User: The target is the nucleotidyl transferase AbiEii/AbiGii toxin family protein from Fibrisoma montanum.

Target sequence: MYFVNIIRRICDTFNRNSVEYLLIGGTAMALHGYYRHTKTVDGAVVEKPDLDFWYRKTYTNYYNVLKALEELGLEVTQYKAEQSVDLDKAFFRFEFNDYTLDLLPEINLASKFWQATSRREVFGSGGVDIPFMGIEDLIENKKRIGRPKDIEDVENLQRLNDGV

Starting binder, 81 residues: QPPLLPVGAFIFISAGGKDRFYDLGGEEPENNLSEEEVLEKIRKLETKSEAFEAIRRNMNPQANPSAAYSLLKEIRRLFDF

Backbone model:
């Protein structure tokens, strides 16, 4: 329940600030119905979730992201002060005790952001629209990364996609 | 609503032809860092991402010293998307 509330709050704030984005990664897989667990060093199946956002890399959208982060209470004054930002090179990771928030300007996918957006799905939660990456784009992204864990994800996502 | 309170941060922004790293405290950008200094900061980041583990494995002390090393390539591997 708590993690879902965090997702809803961040997405509501992004939406209210006109941020163009897609939820990706493990949370997007979960929204498609695939839940993955990674074993810890001691063998217990515990995973600190990652909340991964792919944002459209335009200057307008980049500063809307910063405005949304500021509304969420994150310190962004120093980032707002930067001029001539190379939008291919603006990566954010915020660590919390129980999750990680990543904001990415680019991912390993053949399609551009607008093409991926055209294939997105939207999950409605508590009156908040939560856009997330379509299952075929998730499969491609995982294939391109290609670690053993990613290939396992591909197999499970393909089974979900085939059974729909 | 109360502010989100992170316990750590890693922010990489390239602006004006310079690569900048910020930590949680919003410290002044660290300029003129060597590639090795950046990689050391990456190694010290707390992460659940397999990208950090991949970066650490590839940073062999016996690594070929003449091999080209792209900072952006390693940042992208850190986020691994």
């Amino acid at each position: 329940m708590y993690f879902v509330n965090i997702i809803r709050r961040i997405c509501d704030t992004f939406n209210r600030n006109s941020v163009e984005y897609l939820l990706i990664g493990g949370t997007a897989m979960a929204l498609h119905g695939y839940y993955r667990h990674t074993k810890t060093v001691d063998g217990a199946v515990v995973e600190k979730p990652d909340l991964d956002f792919w944002y459209r890399k335009t200057y307008t959208n980049y500063y809307n992201v910063l405005k949304a982060l500021e509304e969420l209470g994150l310190e962004v004054t120093q980032y707002k002060a930067e001029q001539s930002v190379d939008l291919d090179k603006a990566f954010f990771r915020f660590e919390f005790n129980d999750y990680t928030l990543d904001l990415l300007p680019e991912i390993n996918l053949a399609s551009k952001f607008w093409q991926a957006t055209s294939r997105r799905e939207v999950f409605g939660s508590g009156g908040v629209d939560i856009p997330f990456m379509g299952i075929e784009d998730l499969i491609e992204n995982k294939k391109r990364i290609g670690r053993p864990k990613d290939i396992e994800d591909v197999e499970n996502l393909q089974r979900l996609n085939d059974g729909v | 609503q109360p502010p989100l309170l992170p316990v750590g941060a890693f922010i990489f922004i390239s602006a004006g032809g310079k690569d900048r790293f910020y930590d949680l405290g919003g410290e002044e950008p660290e300029n003129n860092l060597s590639e090795e200094e950046v990689l050391e900061k990456i190694r010290k980041l707390e992460t659940k991402s397999e990208a950090f583990e991949a970066i650490r494995r590839n940073m062999n002390p016996q690594a070929n010293p003449s091999a080209a090393y792209s900072l952006l390539k390693e940042i992208r591997r850190l986020f691994d998307f």

Reply: All structures and binding outcomes here are computed and would need confirming by experiment.

User: How does the alanine 9 to phenylalanine variant stack up against the starting binder?

Reply: Far behind it in predicted binding. Ala9, in the binder's first strand, only grazes the target's Arg93 and Phe94. The variant has no reliable bound pose, so the cause is uncertain, but a bulky ring may not fit where this strand pairs with the target.

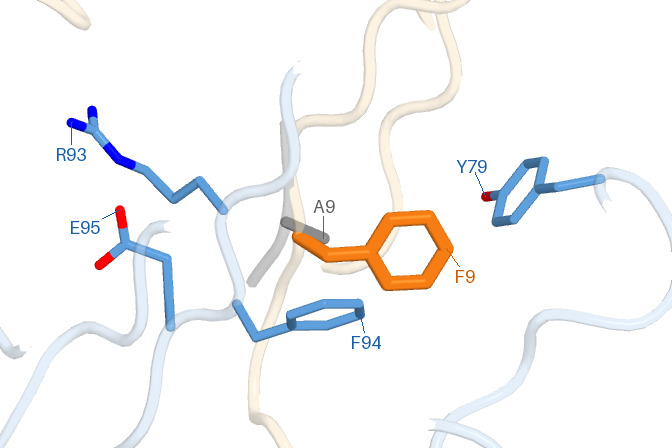
Alanine 9 to phenylalanine near the target's Arg93 and Phe94, with the old side chain gray, the new one orange and target residues blue. The close-ups each come from a single predicted structure, whose polar contacts are dashed; the description keeps to bonds found in a majority of the models.

User: Would you expect glycine 8 to serine to help engage the target?

Reply: No, predicted engagement seems unaffected. Both residues make the same backbone hydrogen bond from the first strand to the target's Glu95. Elsewhere, binder Ala9 settles against target Phe94, and binder Phe81 loses its backbone bond to target Asn108.

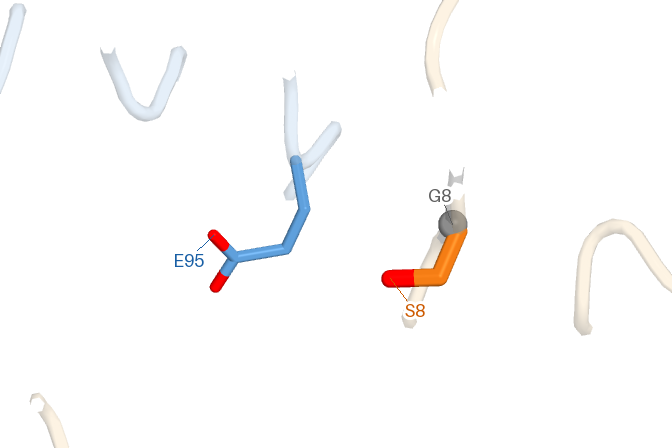
Glycine 8 to serine beside the target's Glu95.

User: What's the likely effect of glutamate 36 to aspartate?

Reply: Likely no real change in binding. Neither residue at this first-helix position keeps in contact with the target, and a new salt bridge between binder Arg76 and target Glu106 brings no evident benefit.

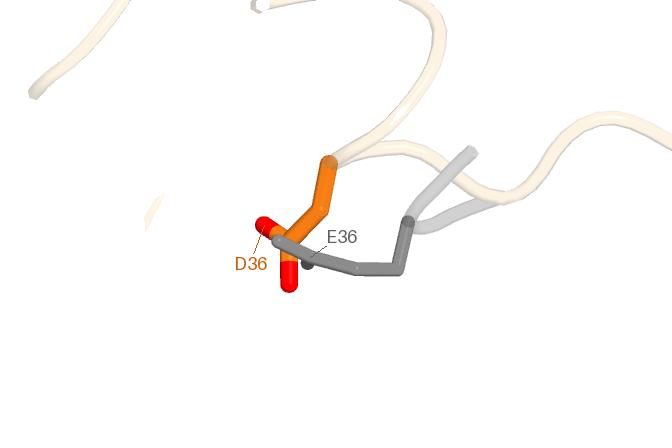
Glutamate 36 to aspartate, with no target residue near enough to show.

User: Is alanine 15 to glycine worth synthesizing for tighter binding?

Reply: No, it is predicted to bind worse. Ala15, at the end of the first strand, rests against the target's Glu82 and Val85, whereas glycine only brushes target Ser84 and Asp86. Removing the methyl group probably costs packing and loosens the backbone.

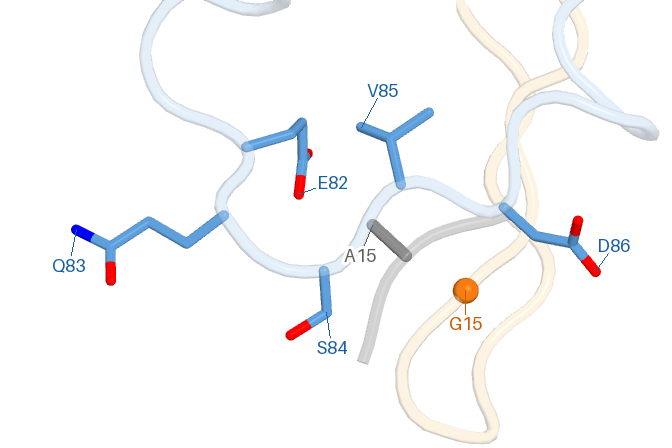
Alanine 15 to glycine beside the target's loop from Glu82 to Asp86.

User: Would ordering lysine 48 to proline give me a better binder?

Reply: Yes, a far better one by prediction, and it becomes the incumbent. The binder's Lys48, in the second helix, lies against the target's own Lys48, while proline only skims target Asp50 and Arg93.

The gain may come from a shift in how the binder sits. Its Ser49 now hydrogen bonds to target Arg93, its Phe52 meets target Phe91, and its Phe10 meets target Glu95, although some contacts with target Glu82 and Lys89 are lost.

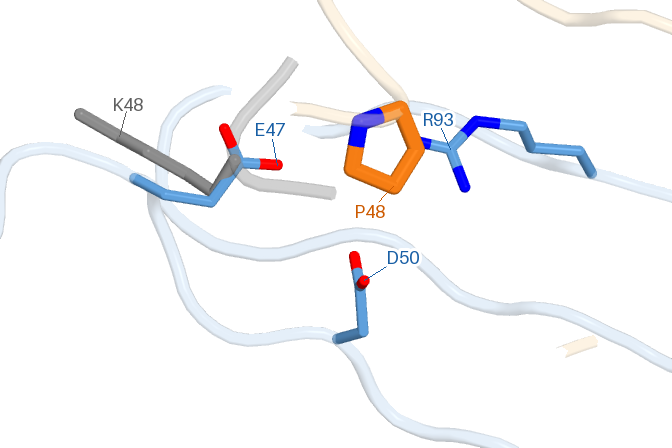
Lysine 48 to proline near the target's Glu47, Asp50 and Arg93, with the old binder laid onto the new pose.

User: How does glutamine 1 to phenylalanine compare with the incumbent?

Reply: Roughly level in predicted binding. At the binder's tip, glutamine both touches and hydrogen bonds to the target's Arg9. Phenylalanine keeps only the packing, so that bond seems dispensable.

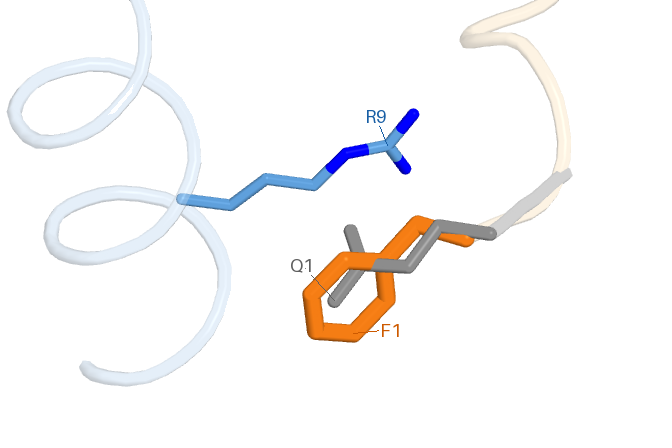
Glutamine 1 to phenylalanine beside the target's Arg9.

User: Should leucine 72 to isoleucine help engagement?

Reply: No, modelled binding stays about the same. Both side chains reach from the third helix to the target's Phe91, and their similar size and hydrophobicity probably make them interchangeable.

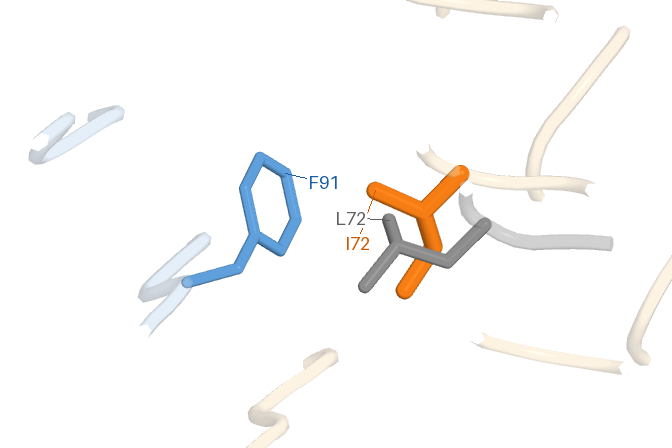
Leucine 72 to isoleucine beside the target's Phe91.

User: What is proline 3 to histidine likely to do?

Reply: Likely little to binding. Either residue in the binder's opening loop lies against the target's Gly73, so proline's rigidity appears unnecessary here.

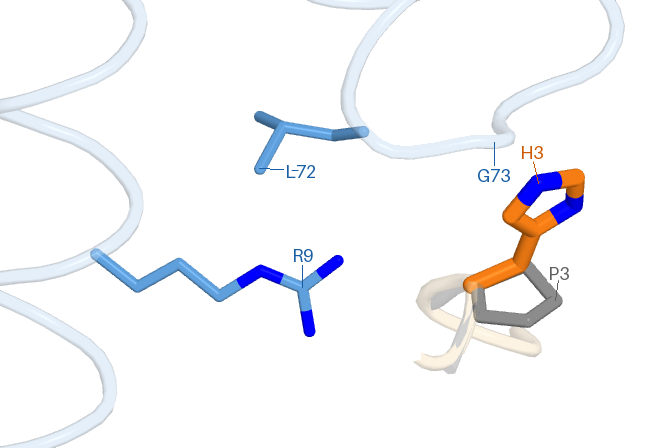
Proline 3 to histidine near the target's Arg9, Leu72 and Gly73.

User: Is aspartate 19 to glutamate worth making?

Reply: Probably not, as predicted binding looks unchanged. Asp19, in the second strand, hardly reaches the target's Lys89, while the longer glutamate forms a salt bridge with it. Such a pair may add little if water competes for both charges.

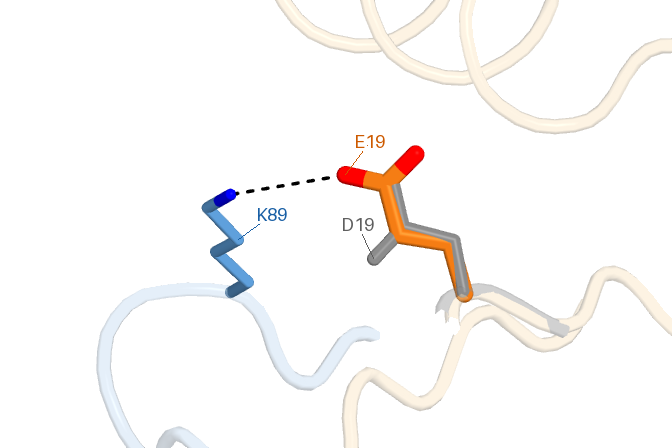
Aspartate 19 to glutamate beside the target's Lys89.

User: Would arginine 76 to isoleucine give me a better binder than I have now?

Reply: Yes, it is predicted to bind better and becomes the incumbent, keeping Pro48. Arg76, in the third helix, touches the target's Phe91 and hydrogen bonds to the backbone of target Glu106. Isoleucine instead nestles against target Leu104 and Ile107, a hydrophobic patch that plausibly suits it better than a charged side chain. Binder Phe10 also moves from target Glu95 to Phe91 and Arg93.

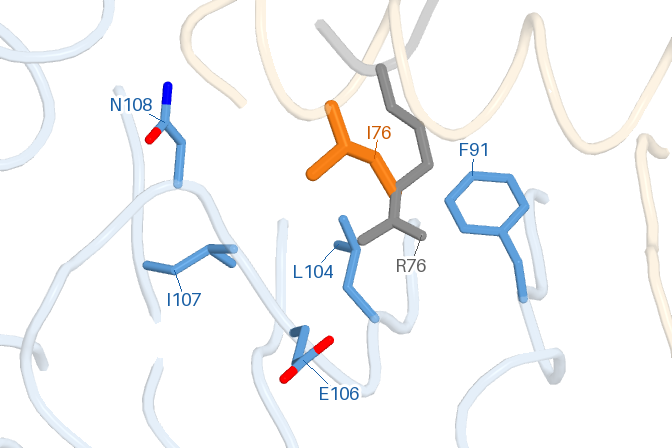
Arginine 76 to isoleucine among the target's Phe91, Leu104, Glu106 and Ile107.

User: How does a variant combining phenylalanine 21 to valine, glutamate 46 to lysine and proline 48 to arginine stack up?

Reply: Ahead in predicted binding, so all three replacements join Ile76 in the new incumbent. Position 21, in the second strand, has no lasting target contact either way. Loop position 46 switches its backbone hydrogen bond from the target's Arg147 to Lys149.

Where proline only grazed target Arg93, Arg48 forms salt bridges with target Asp50, Asp52 and Asp102, despite the like charge of Arg93 nearby. Matching that acidic cluster is a plausible explanation, but no replacement can be credited alone.

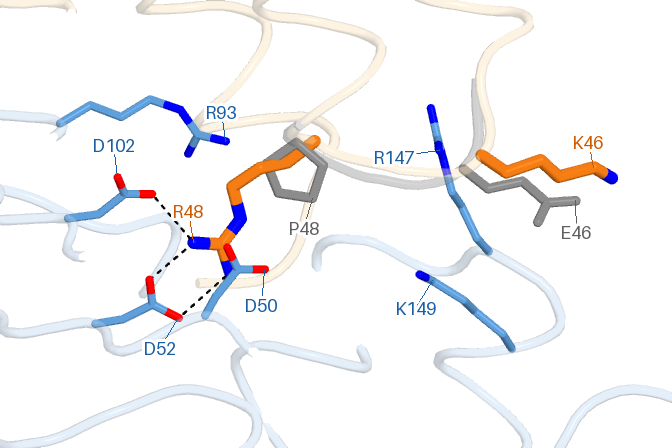
Proline 48 to arginine and glutamate 46 to lysine near the target's Asp50, Asp52, Arg93, Asp102, Arg147 and Lys149.

User: Would you expect proline 3 to glutamate, tyrosine 22 to valine and serine 49 to aspartate to help together?

Reply: No, predicted engagement seems unaffected. Glu3 keeps proline's contact with the target's Gly73. In the second strand, Val22 gives up most of tyrosine's packing against target Gln78 and Tyr79. In the second helix, Asp49 turns serine's hydrogen bond with target Arg93 into a salt bridge, but sits near the like-charged target Asp50. These effects may cancel, or each may be small.

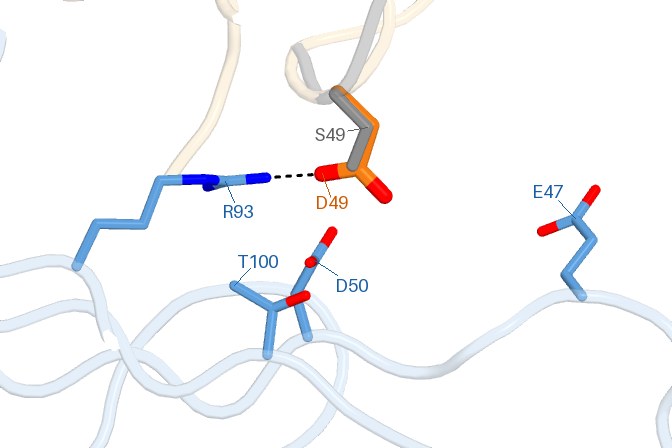
Serine 49 to aspartate near the target's Asp50 and Arg93.

User: What's the likely effect of leucine 72 to isoleucine on the current incumbent?

Reply: Again, likely no real change in binding. Both residues touch the target's Phe91. The binder's first strand gains contacts with target Lys89 while losing packing against target Phe91, Phe94 and Glu95.

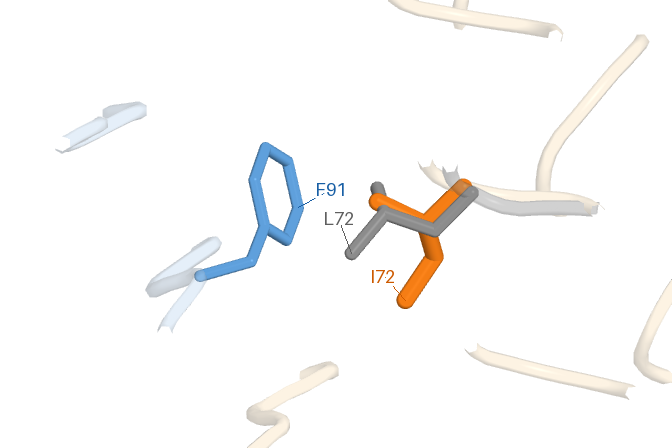
Leucine 72 to isoleucine next to the target's Phe91.

User: Is leucine 78 to methionine worth synthesizing?

Reply: Probably not, since computed binding is about level. Leu78, at the end of the third helix, just brushes the target's Ile145 and Arg147. Met78 hydrogen bonds to that arginine, but through its backbone, so the new side chain seems to offer little.

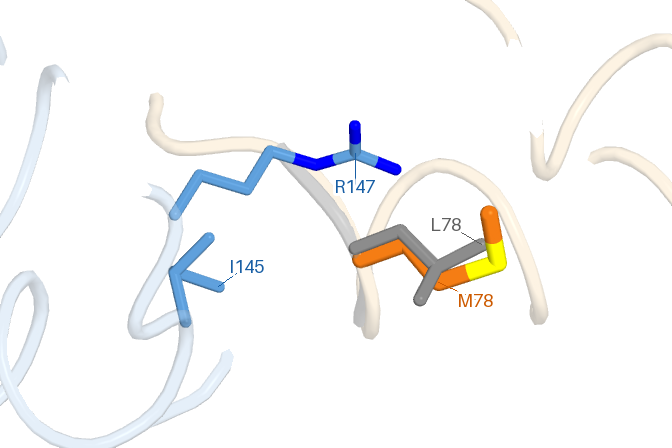
Leucine 78 to methionine near the target's Ile145 and Arg147.

User: Would ordering glutamine 1 to leucine get me a better binder?

Reply: No, an equivalent one by prediction. Like phenylalanine, leucine stays against the target's Arg9 without glutamine's hydrogen bond, again suggesting a tolerant position.

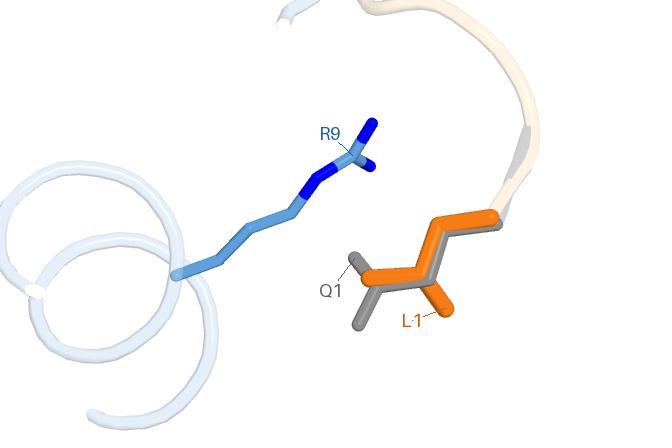
Glutamine 1 to leucine beside the target's Arg9.

User: How does proline 2 to leucine fare against the incumbent?

Reply: Roughly level in predicted binding. This loop position hydrogen bonds to the target's Arg9 through its backbone, which leucine does equally well. Binder Ile76 also picks up contact with target Phe91, to no clear advantage.

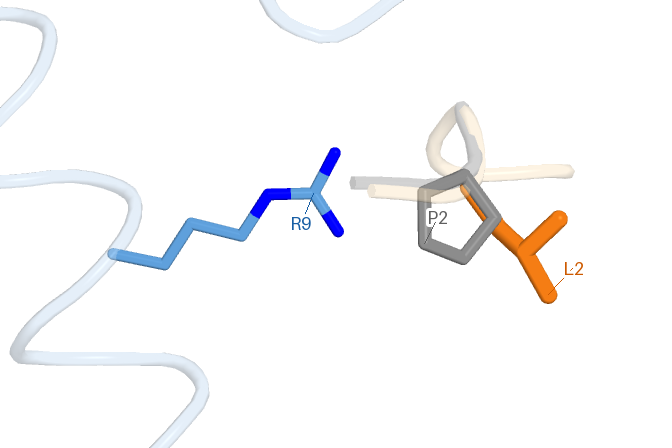
Proline 2 to leucine beside the target's Arg9.

User: Which design comes out best, and what does this target want?

Reply: The best carries Val21, Lys46, Arg48 and Ile76. It is predicted to bind far better than the starting binder, with a confidently modelled interface.

Its sequence: QPPLLPVGAFIFISAGGKDRVYDLGGEEPENNLSEEEVLEKIRKLKTRSEAFEAIRRNMNPQANPSAAYSLLKEIIRLFDF

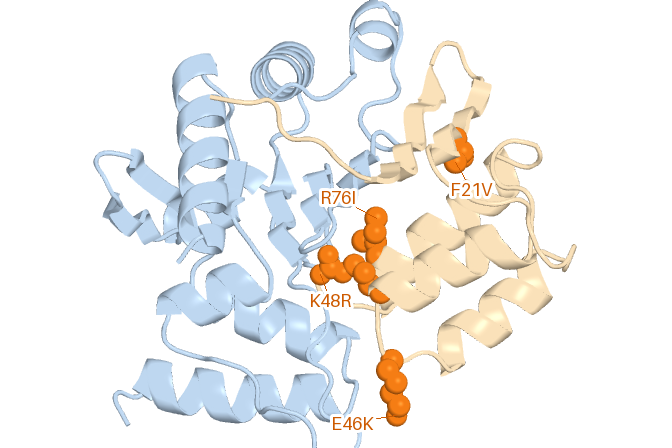
The whole final complex, with the target pale blue, the binder pale orange and side chains that differ from the start as orange spheres.

The predictions favor a binder strand, positions 7 to 14, whose backbone pairs with the target between Asp86 and Glu95. Hydrophobic side chains surround this pairing. Binder Leu4 and Pro6 meet target Phe96, Ile11 and Ile13 meet target Tyr79 and Phe92, and Phe52, Leu72 and Phe81 meet target Phe91. Most of these are never varied, so their importance is inferred from the structure.

Among the varied positions, the predictions favor alanine at 9 and 15, and a hydrophobic residue at 76 facing target Leu104 and Ile107. At 48, proline is preferred to lysine, and arginine facing the target's aspartates features in the best design, though only alongside Val21 and Lys46.

They argue against a bulky ring at 9 and glycine at 15. Replacements at the binder's first three positions, and conservative ones at 8, 19, 36, 72 and 78, leave expected binding about the same, even when a salt bridge is added.